The target was 5-amino-6-(5-phosphoribosylamino)uracil reductase from Pseudomonas.

Target sequence: MNKPYVIIHTLTSLDGRIHNIDLPQFDSAALQYEQLALHADQQVFNIQCYLNGRVTTDDNNTFYHEPDVNESVDPVLEGDFVAHAKVSMHYASIDPSGRLGWQENFVDYGTRRAHMVSVLTEGAGNAYKDLLRSLGISYVIAGQDSLDNTLVLQKLATLFGMERVMIGGGGVLN

Starting nanobody sequence: DVQLQASGGGSVQAGGSLRLSCVASQNLLLFFVIGWYRQVPGSQRERVALIKDDRINYAGSVEGRFTISRDNAKNSIYLQMNNLKPEDSAVYYCRANSFFSYWGQGTQVTVSS

Nothing was measured in a laboratory; all structures and outcomes were computer predictions.

The first candidate made Asn97Tyr, Phe99Tyr and Phe100Gly in the binder's CDR3 (numbered sequentially along the chain), and the predicted result was a large loss in binding against the starting design. Phe99 had nestled among target His9, Tyr33, Glu34, Leu38, Tyr50 and Met166, and Phe100 against target His9, Leu11, Phe26 and Ala30. Asn97 had only grazed target Asp59 and Asn60. The variant could not be placed reliably, perhaps because a largely hydrophobic anchor had been disrupted.

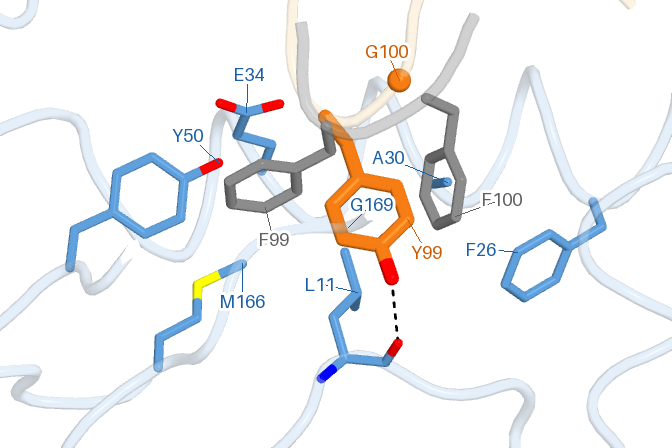
Phe99Tyr and Phe100Gly near target Leu11, Phe26, Glu34 and Tyr50, with old side chains gray, new ones orange and target residues blue. The close-ups each come from a single predicted structure, whose polar contacts are dashed; only those that persist from model to model count as bonds in the text.

Phe99Asn with Phe100Gly reduced predicted binding relative to the starting design, which remained the incumbent. Both aromatic rings were gone, and no dependable pose emerged. The loss was milder than the first candidate's, a difference the contacts did not explain.

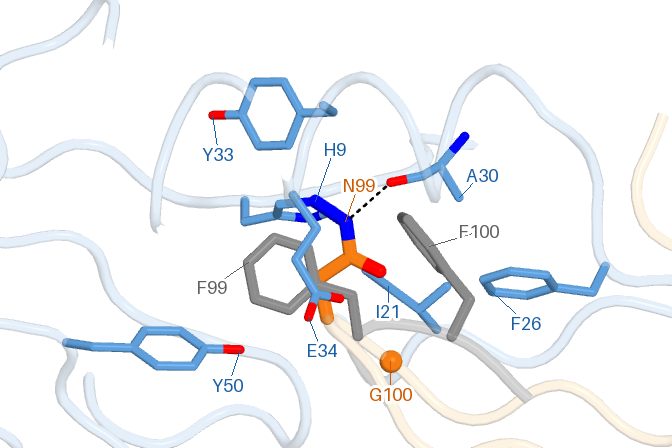
Phe99Asn and Phe100Gly near target His9, Phe26, Tyr33 and Tyr50.

Tyr102Met, also in CDR3, was a predicted improvement and became the incumbent. The tyrosine had scarcely reached target Ala30, whereas methionine lay against both Phe26 and Ala30 on that target helix. The binder shifted, bringing its CDR1 residue Asn27 onto target Leu31. Methionine's long, flexible, nonpolar side chain probably fitted this surface better than a rigid ring.

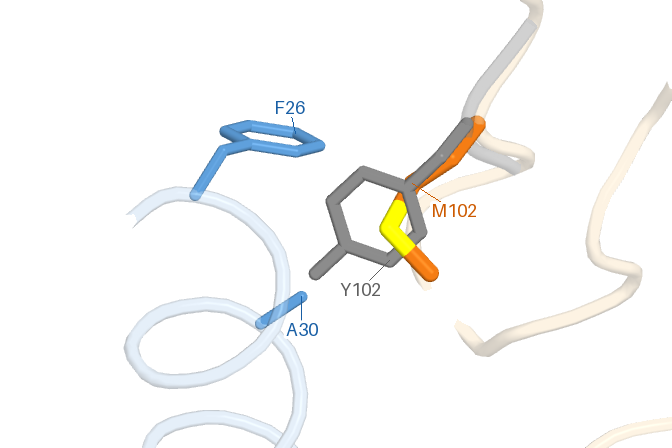
Tyr102Met beside target Phe26 and Ala30, with the old binder laid onto the new pose.

With Phe99Asp and Phe100Asp in place, the binder was predicted to underperform the incumbent by far. Phe99 had been surrounded by target His9, Tyr33, Glu34, Tyr50 and Met166, and Phe100 by target Leu11, Ala30 and Tyr33. No credible pose remained. Carboxylates are costly to strip of water, and target Glu34 may also have repelled them.

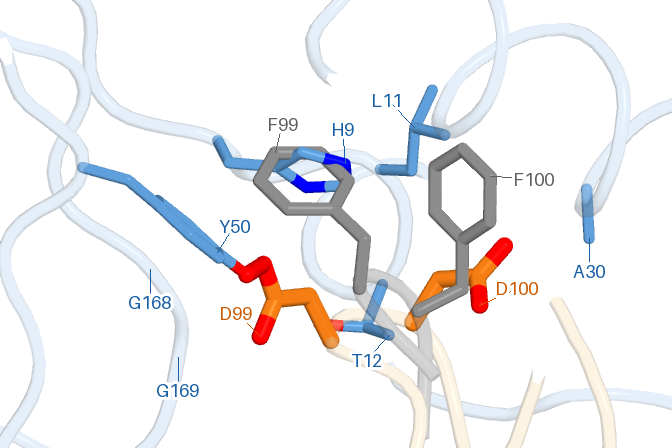
Phe99Asp and Phe100Asp near target His9, Leu11, Ala30 and Tyr50.

Phe32Leu, Phe99Glu and Met102Leu together weakened modelled binding. Glu99 hydrogen-bonded to target Tyr50 and touched Glu34, but lacked the ring's wider packing. Leu32 in CDR1 gave up target Leu31, and Leu102 met target Asp27 instead of Phe26 and Ala30. As the pose shifted, binder Ser25 lost its hydrogen bond to target Asp27, and binder Asn27 and Phe31 left target Leu31. No single substitution could be blamed.

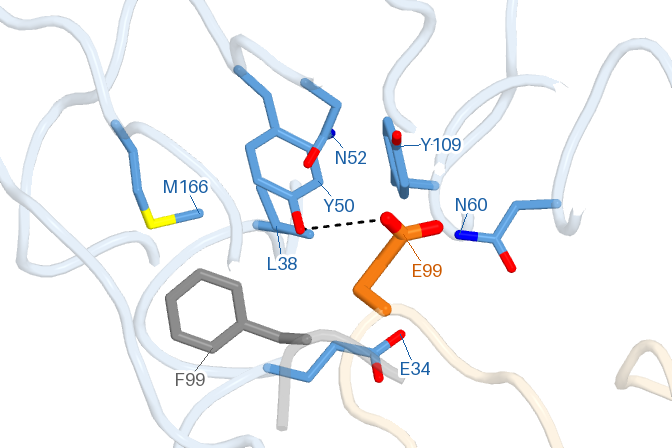
Phe99Glu near target Glu34, Leu38, Tyr50 and Met166.

The prediction for Leu28Phe in CDR1 with Ile56Val in CDR2 was a loss. Binder position 28 moved from target Asp27 to Phe26, while position 56 stayed at the fringe of target Phe63. The aromatic pairing came with a shifted pose that again cost the contacts of binder Ser25, Asn27 and Phe31, which may have outweighed it.

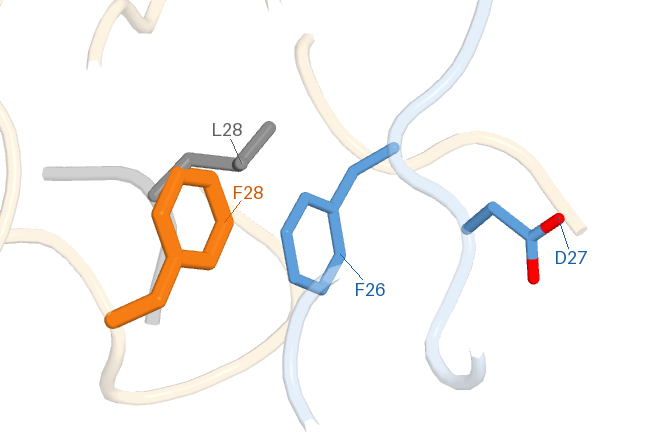
Leu28Phe beside target Phe26 and Asp27.

Leu28Ile, Phe99Asp and Phe100Asp sharply reduced predicted binding relative to the incumbent. Leu28 had rested on target Asp27, but the variant's placement was too uncertain to show what isoleucine did there. The paired aspartates had already produced a large loss without it and were the likely cause.

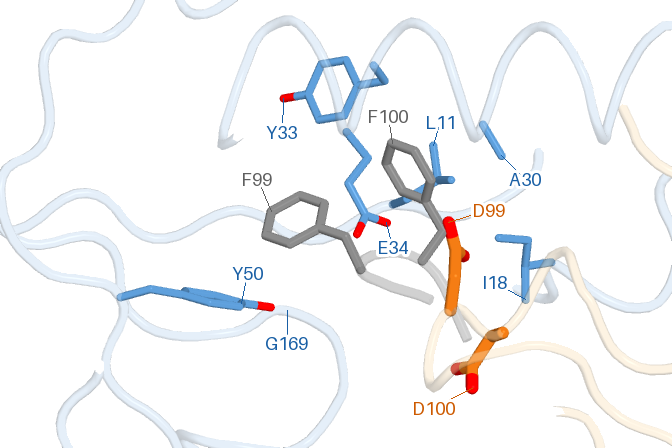
Phe99Asp and Phe100Asp near target Leu11, Tyr33, Glu34 and Tyr50, with the variant laid onto the earlier design's pose.

Asn27Asp and Phe31Ile in CDR1, with Arg95Pro in CDR3, amounted to a large predicted setback. Binder Asn27 and Phe31 had both leaned on target Leu31, and Arg95 had formed a salt bridge with target Asp59. The variant had no reliable pose. Proline cannot make that bridge and may have distorted the base of the loop, though its effect was not separated from the other two.

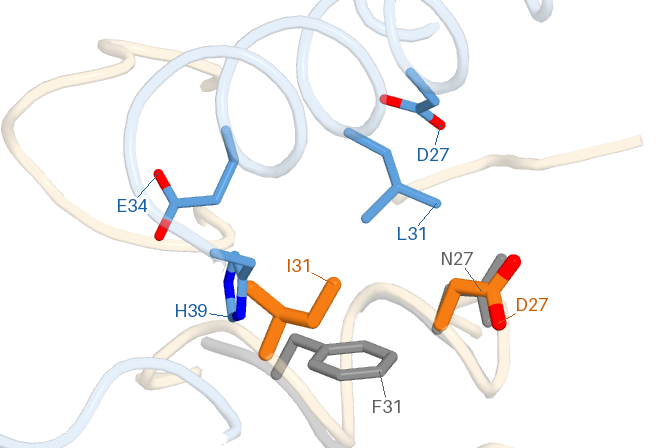
Phe31Ile and Asn27Asp near target Asp27, Leu31, Glu34 and His39.

With only Phe100Asp in place, the binder was predicted to fall far short of the incumbent. Once the ring was removed from target Leu11, Ala30 and Tyr33, the binder found no convincing pose even though it kept Phe99. This isolated position 100 and suggested that its hydrophobic packing helped anchor the interface.

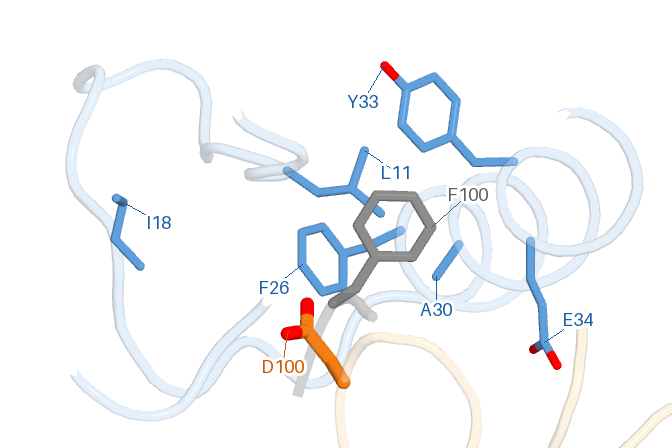
Phe100Asp near target Leu11, Ile18, Ala30 and Tyr33.

Leu50Arg in CDR2 with Phe100Ile greatly weakened modelled binding. Binder Leu50 had sat against target Asp59, Phe63 and Tyr64. Although arginine might have paired with that aspartate, the variant could not be placed with any certainty. Arginine may have been too long for the site, or isoleucine too small to replace the ring at 100, and this candidate could not distinguish the two.

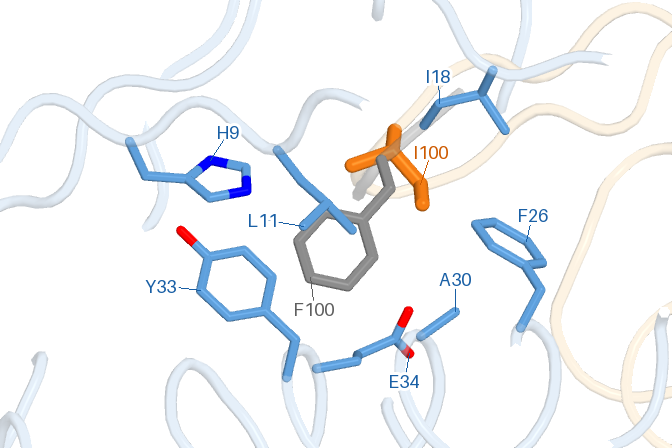
Phe100Ile near target Leu11, Ile18, Ala30 and Tyr33.

The computed call for Asn97Gly with Phe100Asp was a loss. Asp100 left the site the ring had filled and only brushed target Gly169, Gly170 and Gly171, while Gly97 hardly reached target Asn60. The shifted pose added contacts, including a hydrogen bond from binder Ser98 to target Tyr50, but shed those of binder Ser25, Asn27 and Phe31. The loss was smaller than with Phe100Asp alone, perhaps because glycine let the loop rearrange around the charge.

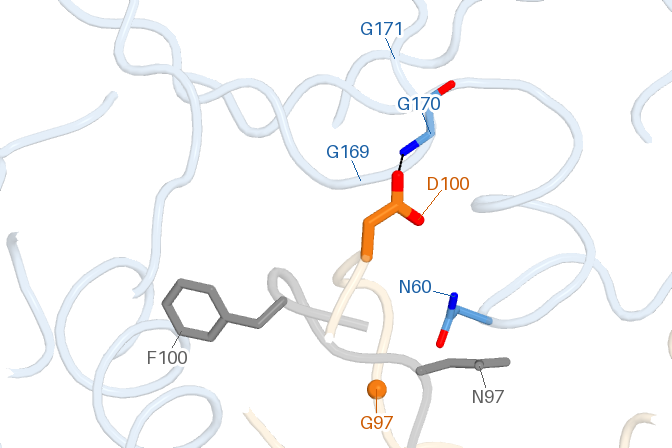
Phe100Asp and Asn97Gly near target Asn60, Gly169, Gly170 and Gly171, with the old binder laid onto the new pose.

Leu50Ile with Ser98Gly improved predicted binding, and both joined Met102 in the incumbent. Ile50 kept target Phe63 and Tyr64 but let go of Asp59. Position 98 in CDR3 traded a faint contact with target Glu34 for one with Asn60, and binder Asn27 gained packing against target Asp27. These small changes did not clearly explain the gain, though a more flexible CDR3 may have helped.

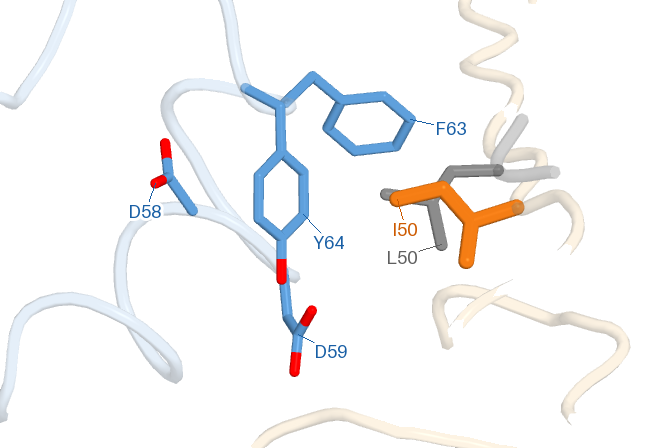
Leu50Ile near target Asp58, Asp59, Phe63 and Tyr64.

Lys52Phe in CDR2 with Met102His was a severe predicted setback. In the incumbent, Lys52 had lain against target Phe63 and Met102 against target Phe26. The variant adopted a different pose, with Phe52 on target Gly110 and Thr111 and His102 hydrogen-bonded to target Glu34. The new contacts apparently did not make up for the old arrangement, and either substitution could have driven the move.

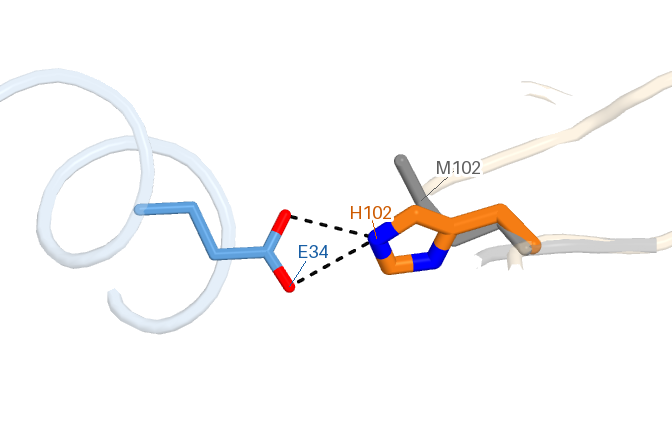
Met102His beside target Glu34, with the old binder laid onto the new pose.

With Val33Met in CDR1 and Phe99Met in place, the binder was predicted to outbind the incumbent, and both were carried forward. Met33 kept valine's contact with target Phe63 and also reached Asp59. Met99 occupied much of the ring's pocket, among target Tyr33, Glu34, Ala37, Leu38 and Tyr50, though it lost His9 and Met166. Hydrogen bonds appeared from binder Asn27 to target Ser28 and from binder Lys52 to the backbone of target Asn60. The credit could not be divided, but the pocket seemed to accept a nonpolar side chain without a ring.

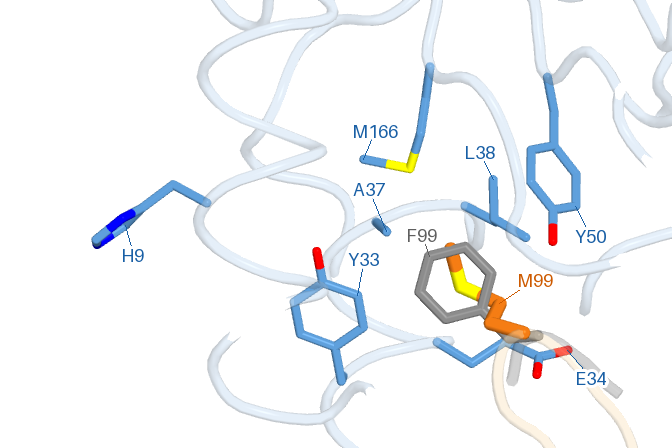
Phe99Met among target Tyr33, Glu34, Ala37, Leu38 and Tyr50.

Asn57Met in CDR2 weakened modelled binding. Methionine touched target Phe63 and Tyr64 just as asparagine had, so the local contacts did not account for the result. Elsewhere, binder Arg47 and Asn97 gained hydrogen bonds, but Lys52 lost its bond to target Asn60, and binder Phe32 and Met102 both left target Ala30. The cost may have been spread across the interface.

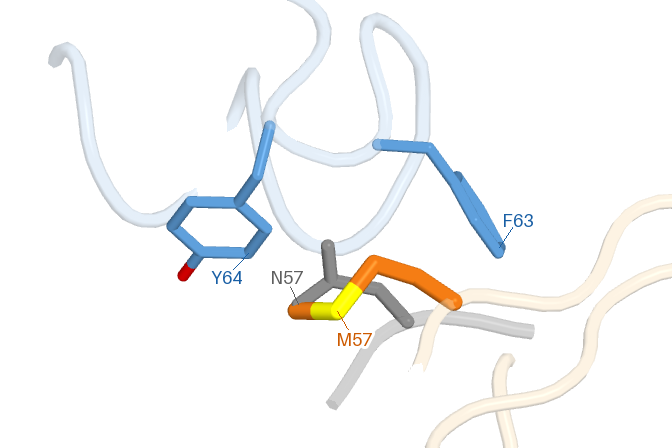
Asn57Met beside target Phe63 and Tyr64.

The prediction for Met99Asp was a large loss. Aspartate hydrogen-bonded to target Tyr50, but gave up methionine's packing and put a negative charge close to target Glu34. As a lone substitution, it suggested that one polar bond could not pay for an underfilled pocket and charge repulsion, in keeping with the earlier candidates that carried an acid at 99.

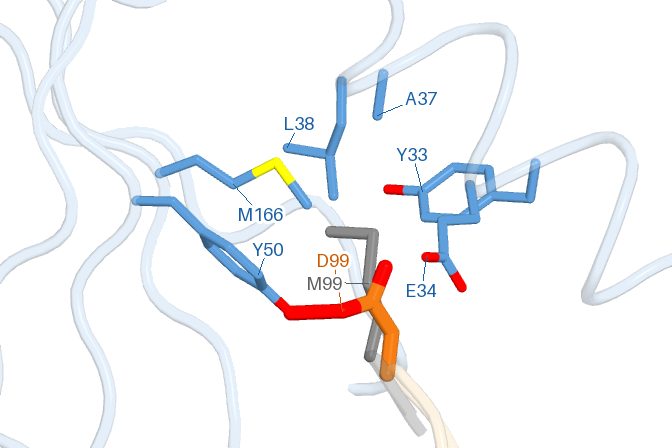
Met99Asp among target Tyr33, Glu34, Leu38 and Tyr50.

Ile51Thr and Arg55His in CDR2, with Asn97Asp, improved predicted binding relative to the incumbent, and all three were kept. Thr51 lost a marginal contact with target Phe63. His55 stayed on that ring but lacked arginine's hydrogen bond to the backbone of target Asn61. Where Asn97 had only skimmed the surface, Asp97 hydrogen-bonded to target Asn60, despite lying near the like charge of target Asp59. Binder Gln3 and Leu28 gained target Phe26 and Met99 reached target Met166, while binder Ile50 and Asn57 left target Phe63. The new bond and packing may have outweighed the costs, but no substitution was tested alone.

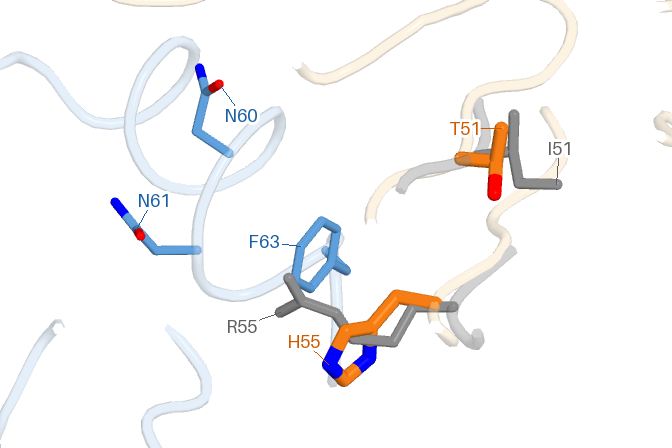
Arg55His and Ile51Thr near target Asn60, Asn61 and Phe63.

That candidate was the best overall, carrying Val33Met, Leu50Ile, Ile51Thr, Arg55His, Asn97Asp, Ser98Gly, Phe99Met and Tyr102Met. It was predicted to bind far better than the starting design, and its interface was modelled with confidence.

Final nanobody sequence: DVQLQASGGGSVQAGGSLRLSCVASQNLLLFFMIGWYRQVPGSQRERVAITKDDHINYAGSVEGRFTISRDNAKNSIYLQMNNLKPEDSAVYYCRADGMFSMWGQGTQVTVSS

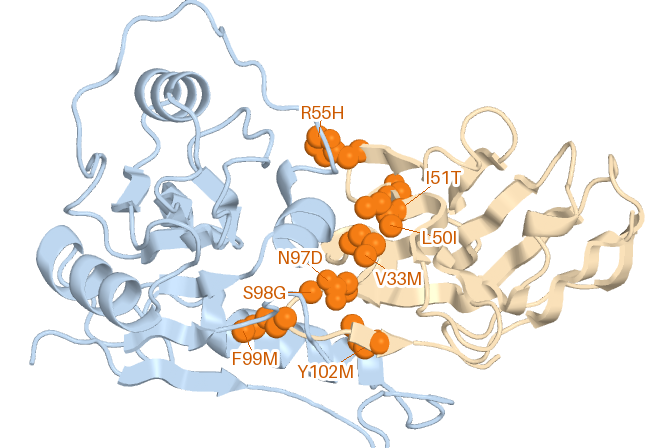
The whole final complex, with the target pale blue, the binder pale orange and the side chains that differ from the start as orange spheres.

The predictions favored a hydrophobic CDR3 core. Binder position 99 suited methionine or phenylalanine in the pocket around target Tyr33, Glu34, Leu38 and Tyr50. Position 100 did best as phenylalanine against target Leu11, Ile18 and Ala30, and 102 as methionine against target Ile21, Phe26 and Ala30. On one flank of the best design, binder Ser25 and Asn27 hydrogen-bonded to target Asp27, while binder Phe31 and Phe32 covered target Leu31. On the other, binder Met33, Ile50, Lys52, His55 and Asn57 lined the patch around target Asp59, Phe63 and Tyr64, with binder Arg95 bridging to Asp59 and binder Asp97 bonding to target Asn60.

The predictions most clearly disfavored aspartate at binder position 99 or 100 and, less severely, methionine at 57, each of which lost ground alone. Glycine or isoleucine at 100, arginine at 50, phenylalanine at 28 or 52, proline at 95, and leucine or histidine at 102 appeared only in losing combinations, so the case for avoiding them was less certain.